Interviewer: The target is the growth inhibitor PemK from Arcobacteraceae.

Target sequence: MNILQYNIYTFNSENSEEMIYAVVLSPNEMNEVLKTVIVAPLCNQCDITPTTFLIDDITRVRLDQITTIEKINVDNYIAKINDSQIQKIKNTLDEMLIK

Starting antibody Fv, numbered sequentially along each chain: VH: EVQLVESGGGLIQPGGSLRLSCVVSGFTDGIYRMSWIRQAPGKGLEWVSVIYLMGFKNYADSVKGRFTISRDSSQNTLYLQMNSLRAEDTAVYYCARPHEDQPAWGQGTLVTVSS VL: DIQMTQSPSPLSASVGDRVTITCQASQDIKDYLNWYQQKPGKAPKLLIHDASNLQAGVPSRFSGSGSGTDFTFTISSLQPEDIATYYCQQNYSLLRTFGGGTKVEIK

This is the structural model for those sequences.
């Protein structure tokens, strides 16, 4: 049980040659008990849209690509996002999904 | 409080190899965009290399093919592997997080390449 | 890569003087330019980002302006503690480059 909300991990992909980099969005209470986690994938130098935002010069979070990944596919911990970035995620999800 | 501590500098002969380390602490957000910057004695600053969150790397032309930047996120450590060292690589090497919001630099580690 | 040319280098001025340092980029870098201060024996300190934005805690006597290829850094009233070398640095391309530096000394 090492998968934490707002941490970035790599995940193995069955149908891709690339590792998936993704930030975990699901709360830790779900992460502890379910076989899956809810994530938003990252991309380098991808298109700017209202649902992507920059976390460094070239790395973006794709909030329009939220998906579910099985916990057995987690590979490595990479980083966690900061409070400002967490707030941007929350605001974007509110506009996309709640409002 | 963010702290960066470089180590691994020293005296080495031309053609030799050296590995620099930078241990990062006090970040709430981990180590993503990190850089090595060097300063030869009495000279200006020179950007050496950068690594981004998803592992994309870039190098100054003067070190391309000889230096490799890497990181170990589990240990919050940035590395610079320096091979085929030349006299002109003699410098203080800084690790840096040159972000607008929370910029941080280490104190530097001296690399001297001399016969 | 993008070459950064600073002038003057060096610069001598009296306490209270207005000090101006210029930086010229070899191509359009929009406003992606930073200014650093380095005191002897110390690591550089970021003063100004994106041409004109002061870092938190930086005294208001420091300012920056410009866009495109021509940039200016100003100390409105030089203080003794401002003795340092100042560097511009472009943050437009992934291969970031510094100017040659301007050493500021008191007459």
């Amino acid at each position: 049980m090492n998968i934490l909300q707002y941490n970035i991990y790599t995940f193995n992909s069955e149908n891709s040659e690339e590792m998936i980099y993704a930030v975990v969005l699901s709360p830790n209470e779900m992460n502890e008990v379910l076989k899956t986690v809810i994530v938003a994938p990252l991309c380098n130098q991808c298109d700017i849209t209202p649902t992507t935002f920059l976390i460094d010069d070239i790395t973006r979070v794709r909030l329009d690509q939220i998906t579910t990944i099985e916990k057995i596919n987690v590979d490595n911990y990479i980083a966690k996002i900061n409070d400002s970035q967490i707030q941007k995620i929350k605001n974007t999800l509110d506009e996309m999904l709640i409002k | 409080e963010v702290q960066l501590v470089e180590s691994g500098g020293g005296l080495i002969q031309p053609g030799g190899s050296l590995r620099l380390s930078c241990v990062v602490s006090g970040f709430t957000d981990g180590i993503y965009r990190m850089s090595w910057i060097r300063q030869a004695p009495g000279k200006g600053l020179e950007w050496v290399s950068v690594i981004y969150l998803m592992g994309f790397k870039n190098y100054a032309d003067s070190v391309k093919g000889r230096f490799t930047i890497s990181r170990d996120s589990s240990q919050n450590t940035l590395y610079l592997q320096m091979n085929s060292l030349r006299a002109e690589d003699t410098a203080v090497y800084y690790c840096a997080r040159p972000h607008e919001d929370q910029p941080a630099w280490g104190q530097g580690t001296l690399v001297t390449v001399s016969s | 890569d993008i070459q950064m040319t600073q002038s003057p280098s060096p610069l001598s001025a009296s306490v209270g003087d207005r000090v101006t340092i210029t930086c010229q980029a070899s191509q359009d870098i929009k406003d992606y330019l930073n200014w650093y201060q380095q005191k002897p024996g110390k690591a550089p300190k970021l003063l100004i980002h994106d041409a004109s934005n002061l870092q938190a805690g930086v005294p208001s006597r420091f300012s920056g302006s410009g866009s495109g290829t021509d940039f200016t850094f100003t100390i409105s009233s030089l203080q003794p503690e401002d003795i340092a070398t100042y560097y511009c640095q472009q943050n437009y391309s992934l291969l970031r480059t510094f100017g040659g530096g301007t050493k500021v000394e008191i007459k």

Designer: All structures and binding effects here are model predictions, not experimental measurements.

Interviewer: The first candidate has VH D29L and M54N. What happens?

Designer: Predicted affinity is lower. D29, in CDR-H1, rests against target N82, while M54, in CDR-H2, lies against target Y21, L42, C43, N44 and T59. A short, polar asparagine may suit that partly hydrophobic patch poorly, but the candidate cannot be placed reliably.

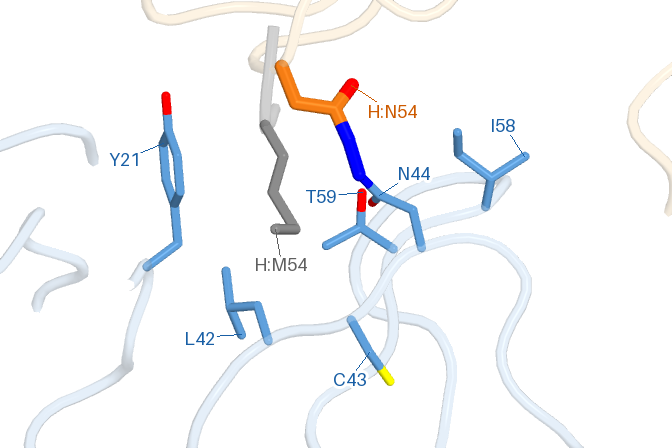
VH M54N near target Y21, L42 and T59, with the old side chain gray, the new one orange and target residues blue. The close-ups each come from a single predicted structure, whose polar contacts are dashed; the text counts only contacts that most of the models share.

Interviewer: What about VH T28A with L53W?

Designer: It is predicted to bind worse. T28, in CDR-H1, hydrogen-bonds through its backbone to target K80, and L53, in CDR-H2, nestles against target I8, T59 and I78. Tryptophan may be too bulky there, though the new pose is uncertain.

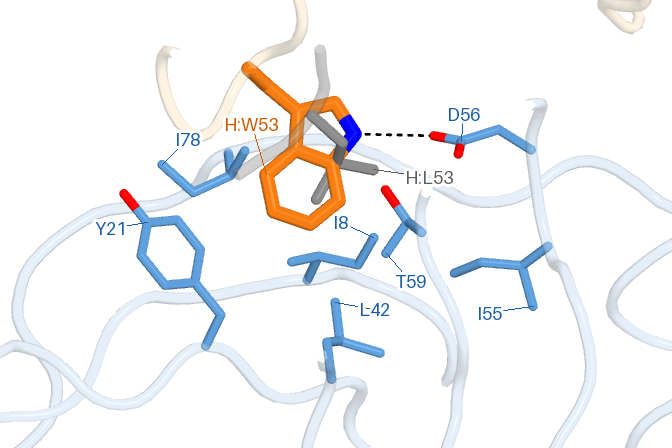
VH L53W near target I8, T59 and I78.

Interviewer: And VH Y32L with F56P?

Designer: Predicted affinity is about unchanged, so the baseline stays. Y32, in CDR-H1, contacts target I55 and A79 and hydrogen-bonds to Q85. F56, in CDR-H2, leans on target I58. Without a dependable pose, I cannot say why losing both rings matters so little.

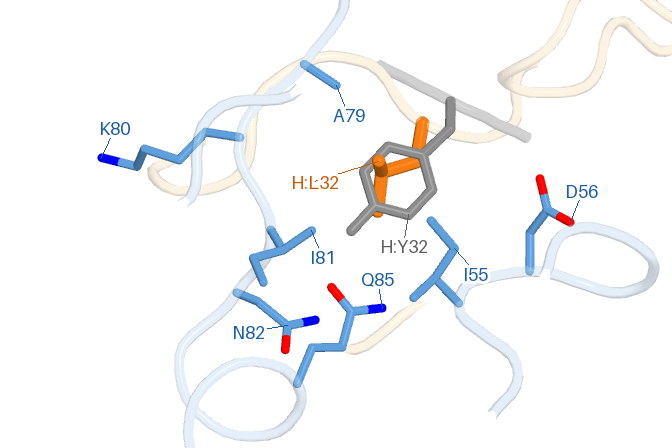
VH Y32L near target I55, A79 and Q85.

Interviewer: How does VH D29A with Y52P fare?

Designer: Predicted affinity decreases. Alanine shortens the side chain touching target N82, and proline removes the CDR-H2 ring covering target D57 and I58. Proline could also distort the loop, but the binding geometry is unresolved.

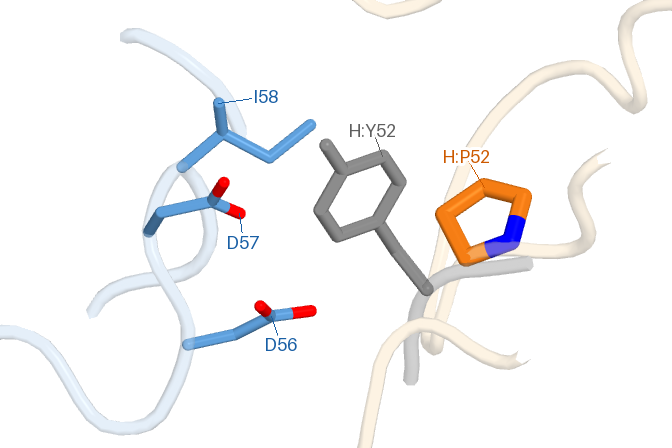
VH Y52P near target D56, D57 and I58.

Interviewer: Next come VH I31D and R33Q, both in CDR-H1.

Designer: Predicted affinity is much higher, and this becomes the baseline. I31 has no stable contact, whereas D31 forms a backbone-to-backbone hydrogen bond with I78, on a target strand. Q33 gives up arginine's salt bridge to target D57 but hydrogen-bonds to both that residue and its backbone, and also touches D56. VH Y52 gains contact with target D56, while framework VH S73 leaves target I78. A neutral amide may fit this acidic loop more closely, though neither edit can take the credit alone.

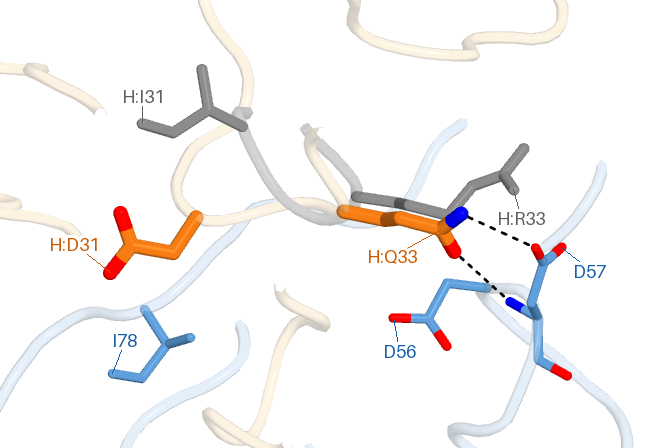
VH R33Q and I31D near target D56, D57 and I78.

Interviewer: From there, what do VH D29T and VL R96H do?

Designer: Predicted affinity decreases sharply. In this baseline, D29 shares a backbone hydrogen bond with target K80, but T29 makes no lasting contact. In CDR-L3, histidine reduces R96's salt bridge with target D57 to a hydrogen bond. VH D31 also shifts from target I78 to K80, and VH Y32 loses its hold on target A79 and K80. Both the lost charge and the rearranged loop may contribute.

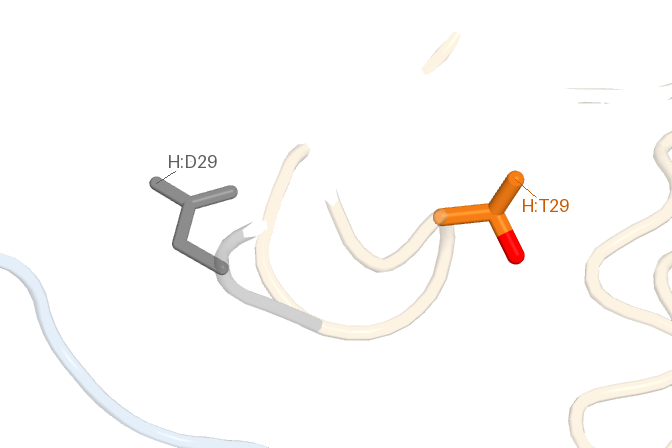
VH D29T, with the old binder laid onto the new pose and no target residue close enough to draw.

Interviewer: What about VH H99F with VL K30S?

Designer: This candidate is predicted to bind better and is carried forward as the baseline. In CDR-H3, H99 has no consistent contact, while F99 settles against target D56. VL position 30, in CDR-L1, has no stable contact before or after. The gain comes despite VH D29 losing its bond to target K80 and VH Y32 its packing there. The new ring contact is a plausible cause, but it is not isolated.

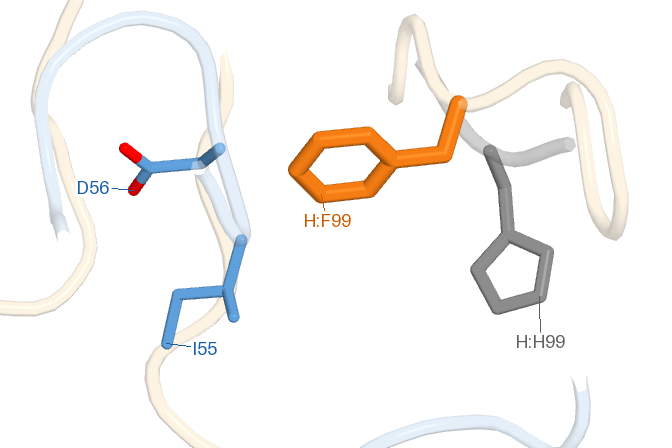
VH H99F near target I55 and D56.

Interviewer: Now VH Y32L with M54Y?

Designer: Predicted affinity is far lower. Y32 now rests on target A79 and hydrogen-bonds to the K80 backbone, which a leucine side chain cannot do. A rigid tyrosine may also fit the target's Y21 and L42 patch less well than flexible methionine. No reliable pose settles it.

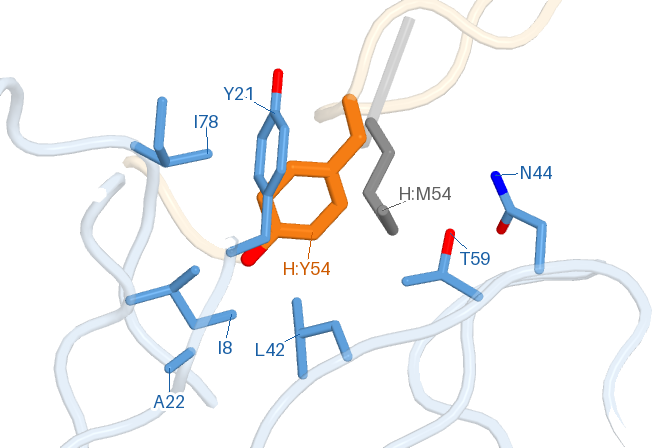
VH M54Y, laid onto the earlier design's pose, near target Y21, L42 and T59.

Interviewer: And VH G30R with D31L?

Designer: It is predicted to bind much worse. G30, in CDR-H1, skims target Y77, I78 and A79, and arginine only brushes K80. L31 grazes target I78 without D31's backbone bond. I infer that the loop no longer lies properly along the strand.

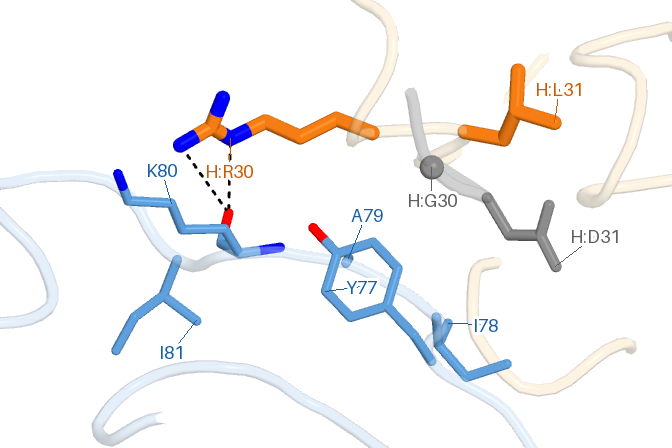
VH G30R and D31L near target Y77 through I81.

Interviewer: How about VH L53V with M54F?

Designer: Predicted affinity decreases substantially. L53 contacts target I8 and I78, with a backbone hydrogen bond to D56, and M54 covers the neighboring patch. Both replacements are hydrophobic, so shape may be the problem, although the pose is doubtful.

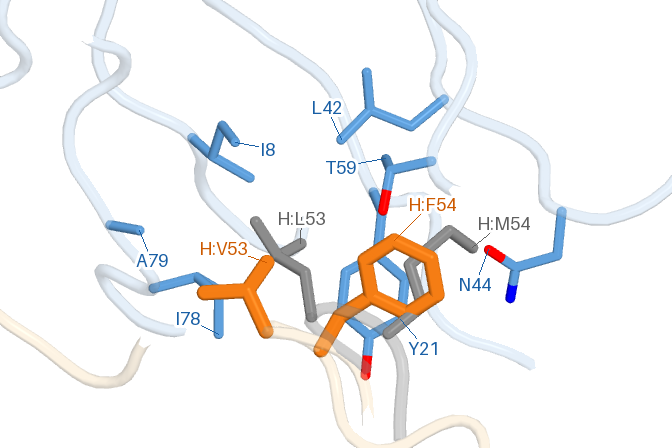
VH M54F and L53V near target I8, Y21, L42 and I78.

Interviewer: What follows from VH D31K and L53F?

Designer: Much lower predicted affinity. Lysine reverses the charge at the position bonded to target I78, not far from target K80, and phenylalanine may crowd target I8 and I78. With no trustworthy pose, both explanations are tentative.

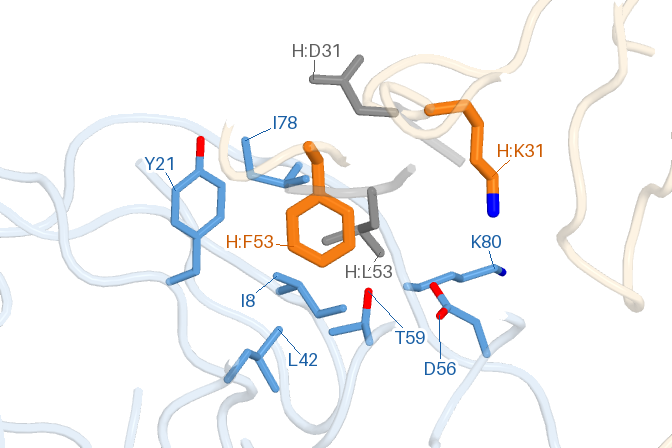
VH L53F and D31K near target I8, I78 and K80.

Interviewer: And VH G30R with D101S?

Designer: Predicted affinity decreases steeply. Arginine adds bulk where glycine skirts the target strand, and serine may be too short to keep the hydrogen bond from D101, in CDR-H3, to target N82. The new contacts cannot be established.

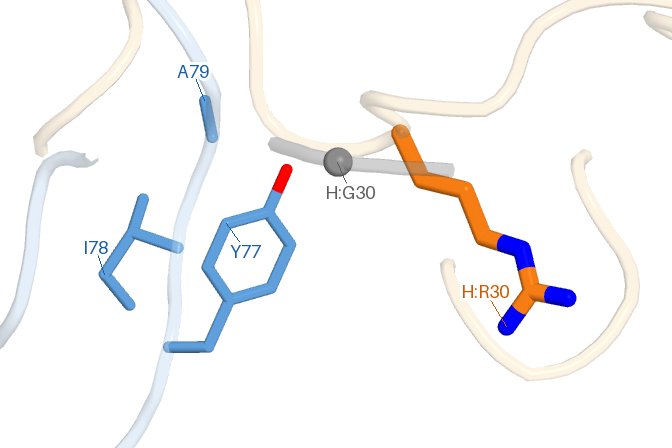
VH G30R near target Y77, I78 and A79.

Interviewer: What about VH D31N with L53R?

Designer: The pair is predicted to bind far worse. Asparagine keeps roughly the shape of D31, which bonds to target I78, but drops its charge. Arginine brings a charge to leucine's hydrophobic spot by target I8 and I78. That looks costly, though the placement is uncertain.

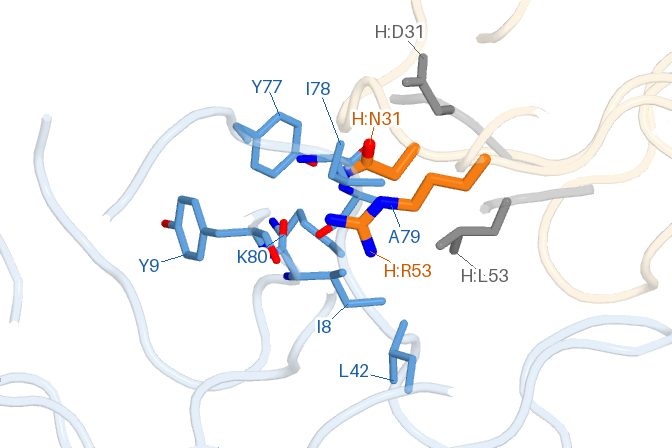
VH L53R and D31N, laid onto the earlier design's pose, near target I8 and I78.

Interviewer: Next, VH F99L with VL N91D?

Designer: Predicted affinity is much lower. L99 loses the ring's contact with target D56 and only grazes I55. In CDR-L3, N91 lightly touches target D57, so aspartate puts two negative charges close together. Lost packing and repulsion probably both count.

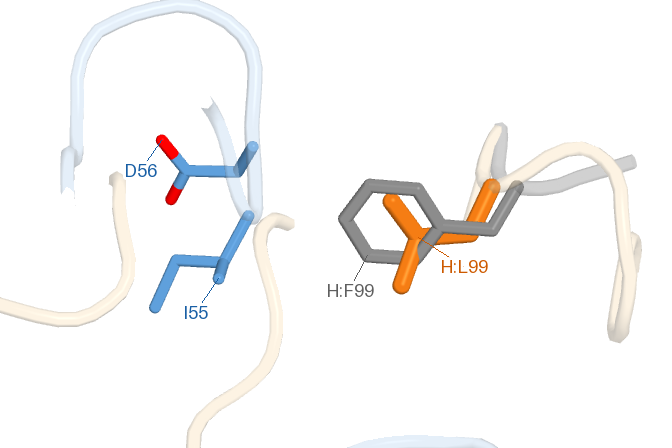
VH F99L near target I55 and D56.

Interviewer: How do VH Y52Q and VL R96Y do?

Designer: Predicted affinity decreases greatly. Both new residues hydrogen-bond to target D57, and Q52 still touches I58. But Y52's packing on target D56 and D57 goes, as does R96's salt bridge. VH Q33 loses its bond to the target D57 backbone, and VH L53 leaves target I8. The new bonds, including one from Q33 to target D56, apparently cannot compensate.

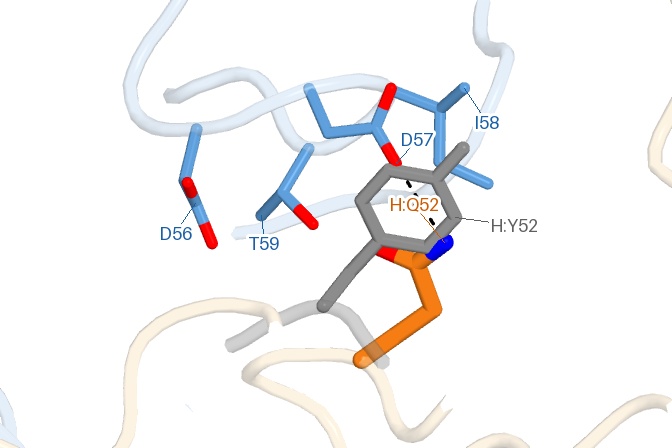
VH Y52Q near target D56, D57 and I58.

Interviewer: And VH G30N with Y52W?

Designer: It is predicted to bind considerably worse. Asparagine adds a side chain beside target Y77 to A79, and tryptophan enlarges the ring over target D56 to I58. Either could disturb the fit, but no clear pose emerges.

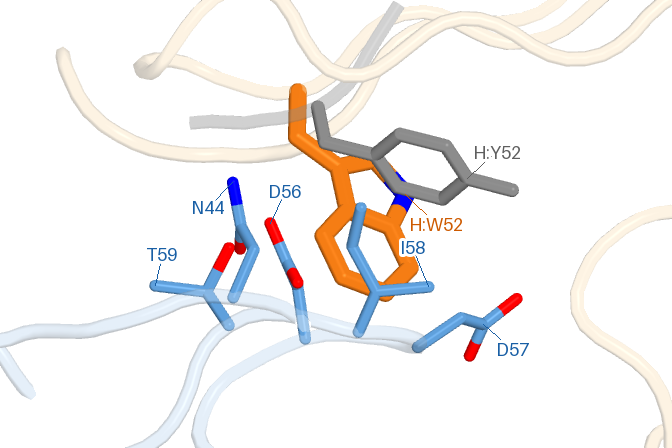
VH Y52W, laid onto the earlier design's pose, near target D56, D57 and I58.

Interviewer: What about VH Y52D with L53V?

Designer: Predicted affinity is far lower. The pose shifts: D52 keeps target I58 and hydrogen-bonds to N44 and T59, but leaves D56 and D57. V53 touches target T59 instead of I8 and I78. Despite new packing elsewhere, VH Q33 loses its bond to the target D57 backbone and VH D101 its bond to target N82. An acid may be unwelcome beside this acidic loop.

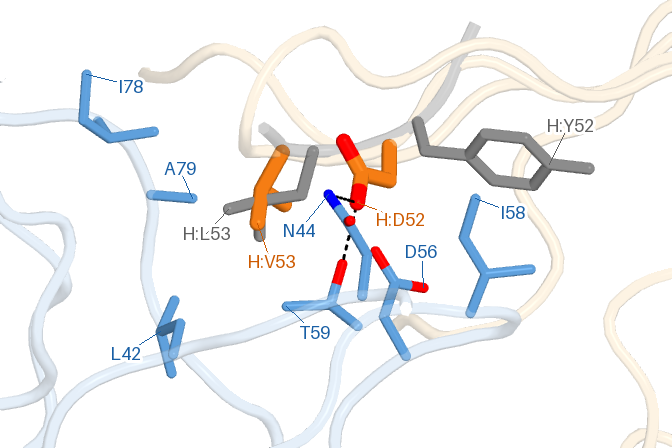
VH L53V and Y52D near target N44, I58 and T59.

Interviewer: And VH G30A with L53I?

Designer: Predicted affinity decreases sharply. A30 gains a backbone bond with target K80 and touches I81. I53 keeps target I78 and the D56 bond, trading I8 for packing on I55, D56 and T59. However, VH D29, D31 and Y32 lose their hydrogen bonds to target Y77, I78 and K80, respectively, which may outweigh those gains.

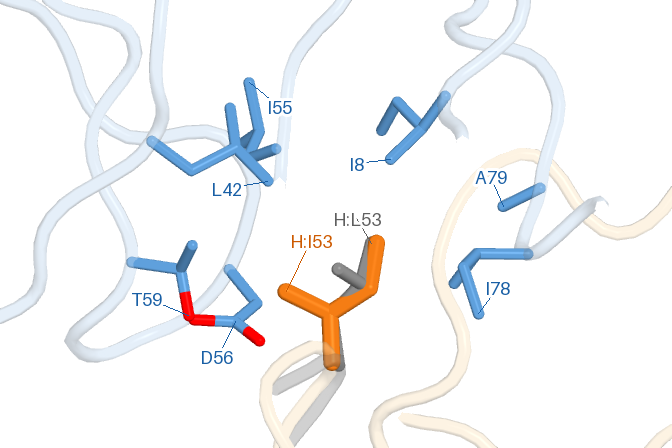
VH L53I near target I8, I55, D56, T59 and I78.

Interviewer: Which design is best overall?

Designer: The baseline carrying VH I31D, R33Q and H99F with VL K30S. Its predicted affinity is much higher than the starting design's, and its interface is modelled with confidence.

Final sequence: VH: EVQLVESGGGLIQPGGSLRLSCVVSGFTDGDYQMSWIRQAPGKGLEWVSVIYLMGFKNYADSVKGRFTISRDSSQNTLYLQMNSLRAEDTAVYYCARPFEDQPAWGQGTLVTVSS VL: DIQMTQSPSPLSASVGDRVTITCQASQDISDYLNWYQQKPGKAPKLLIHDASNLQAGVPSRFSGSGSGTDFTFTISSLQPEDIATYYCQQNYSLLRTFGGGTKVEIK

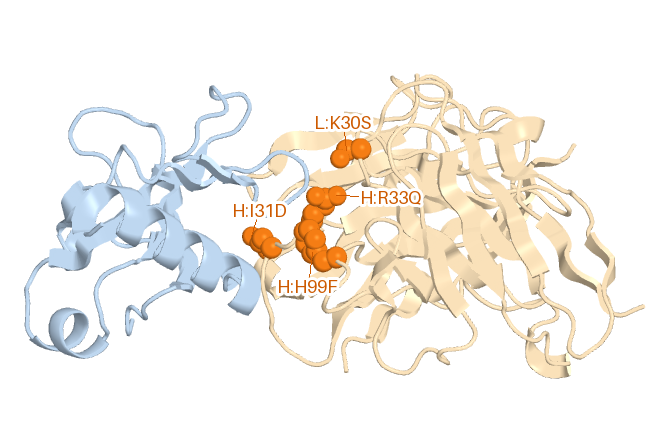
The whole final complex, with the target pale blue, the binder pale orange and side chains that differ from the start as orange spheres.

Interviewer: So what does this target want from a binder?

Designer: The edits all come in pairs, so preferences at single positions are inferences. At the target's D56 to I58 loop, the predictions favor a neutral amide at VH Q33, aromatic rings at VH Y52 and F99, a positive charge at VL R96, and hydrophobic contact from VH F56 and VL L94. The target's I8, Y21, L42 and I78 surface suits the moderately sized, nonaromatic VH L53 and M54. Along target Y77 to K80, they favor hydrogen bonds from VH D29, D31 and Y32, with glycine at VH 30, while VH D101 reaches target N82.

They disfavor extra acids near target D57, side chains at VH 30, and bulkier, polar or differently branched residues at VH 53 and 54. Avoid adding contacts at the expense of the hydrogen bonds along the strand.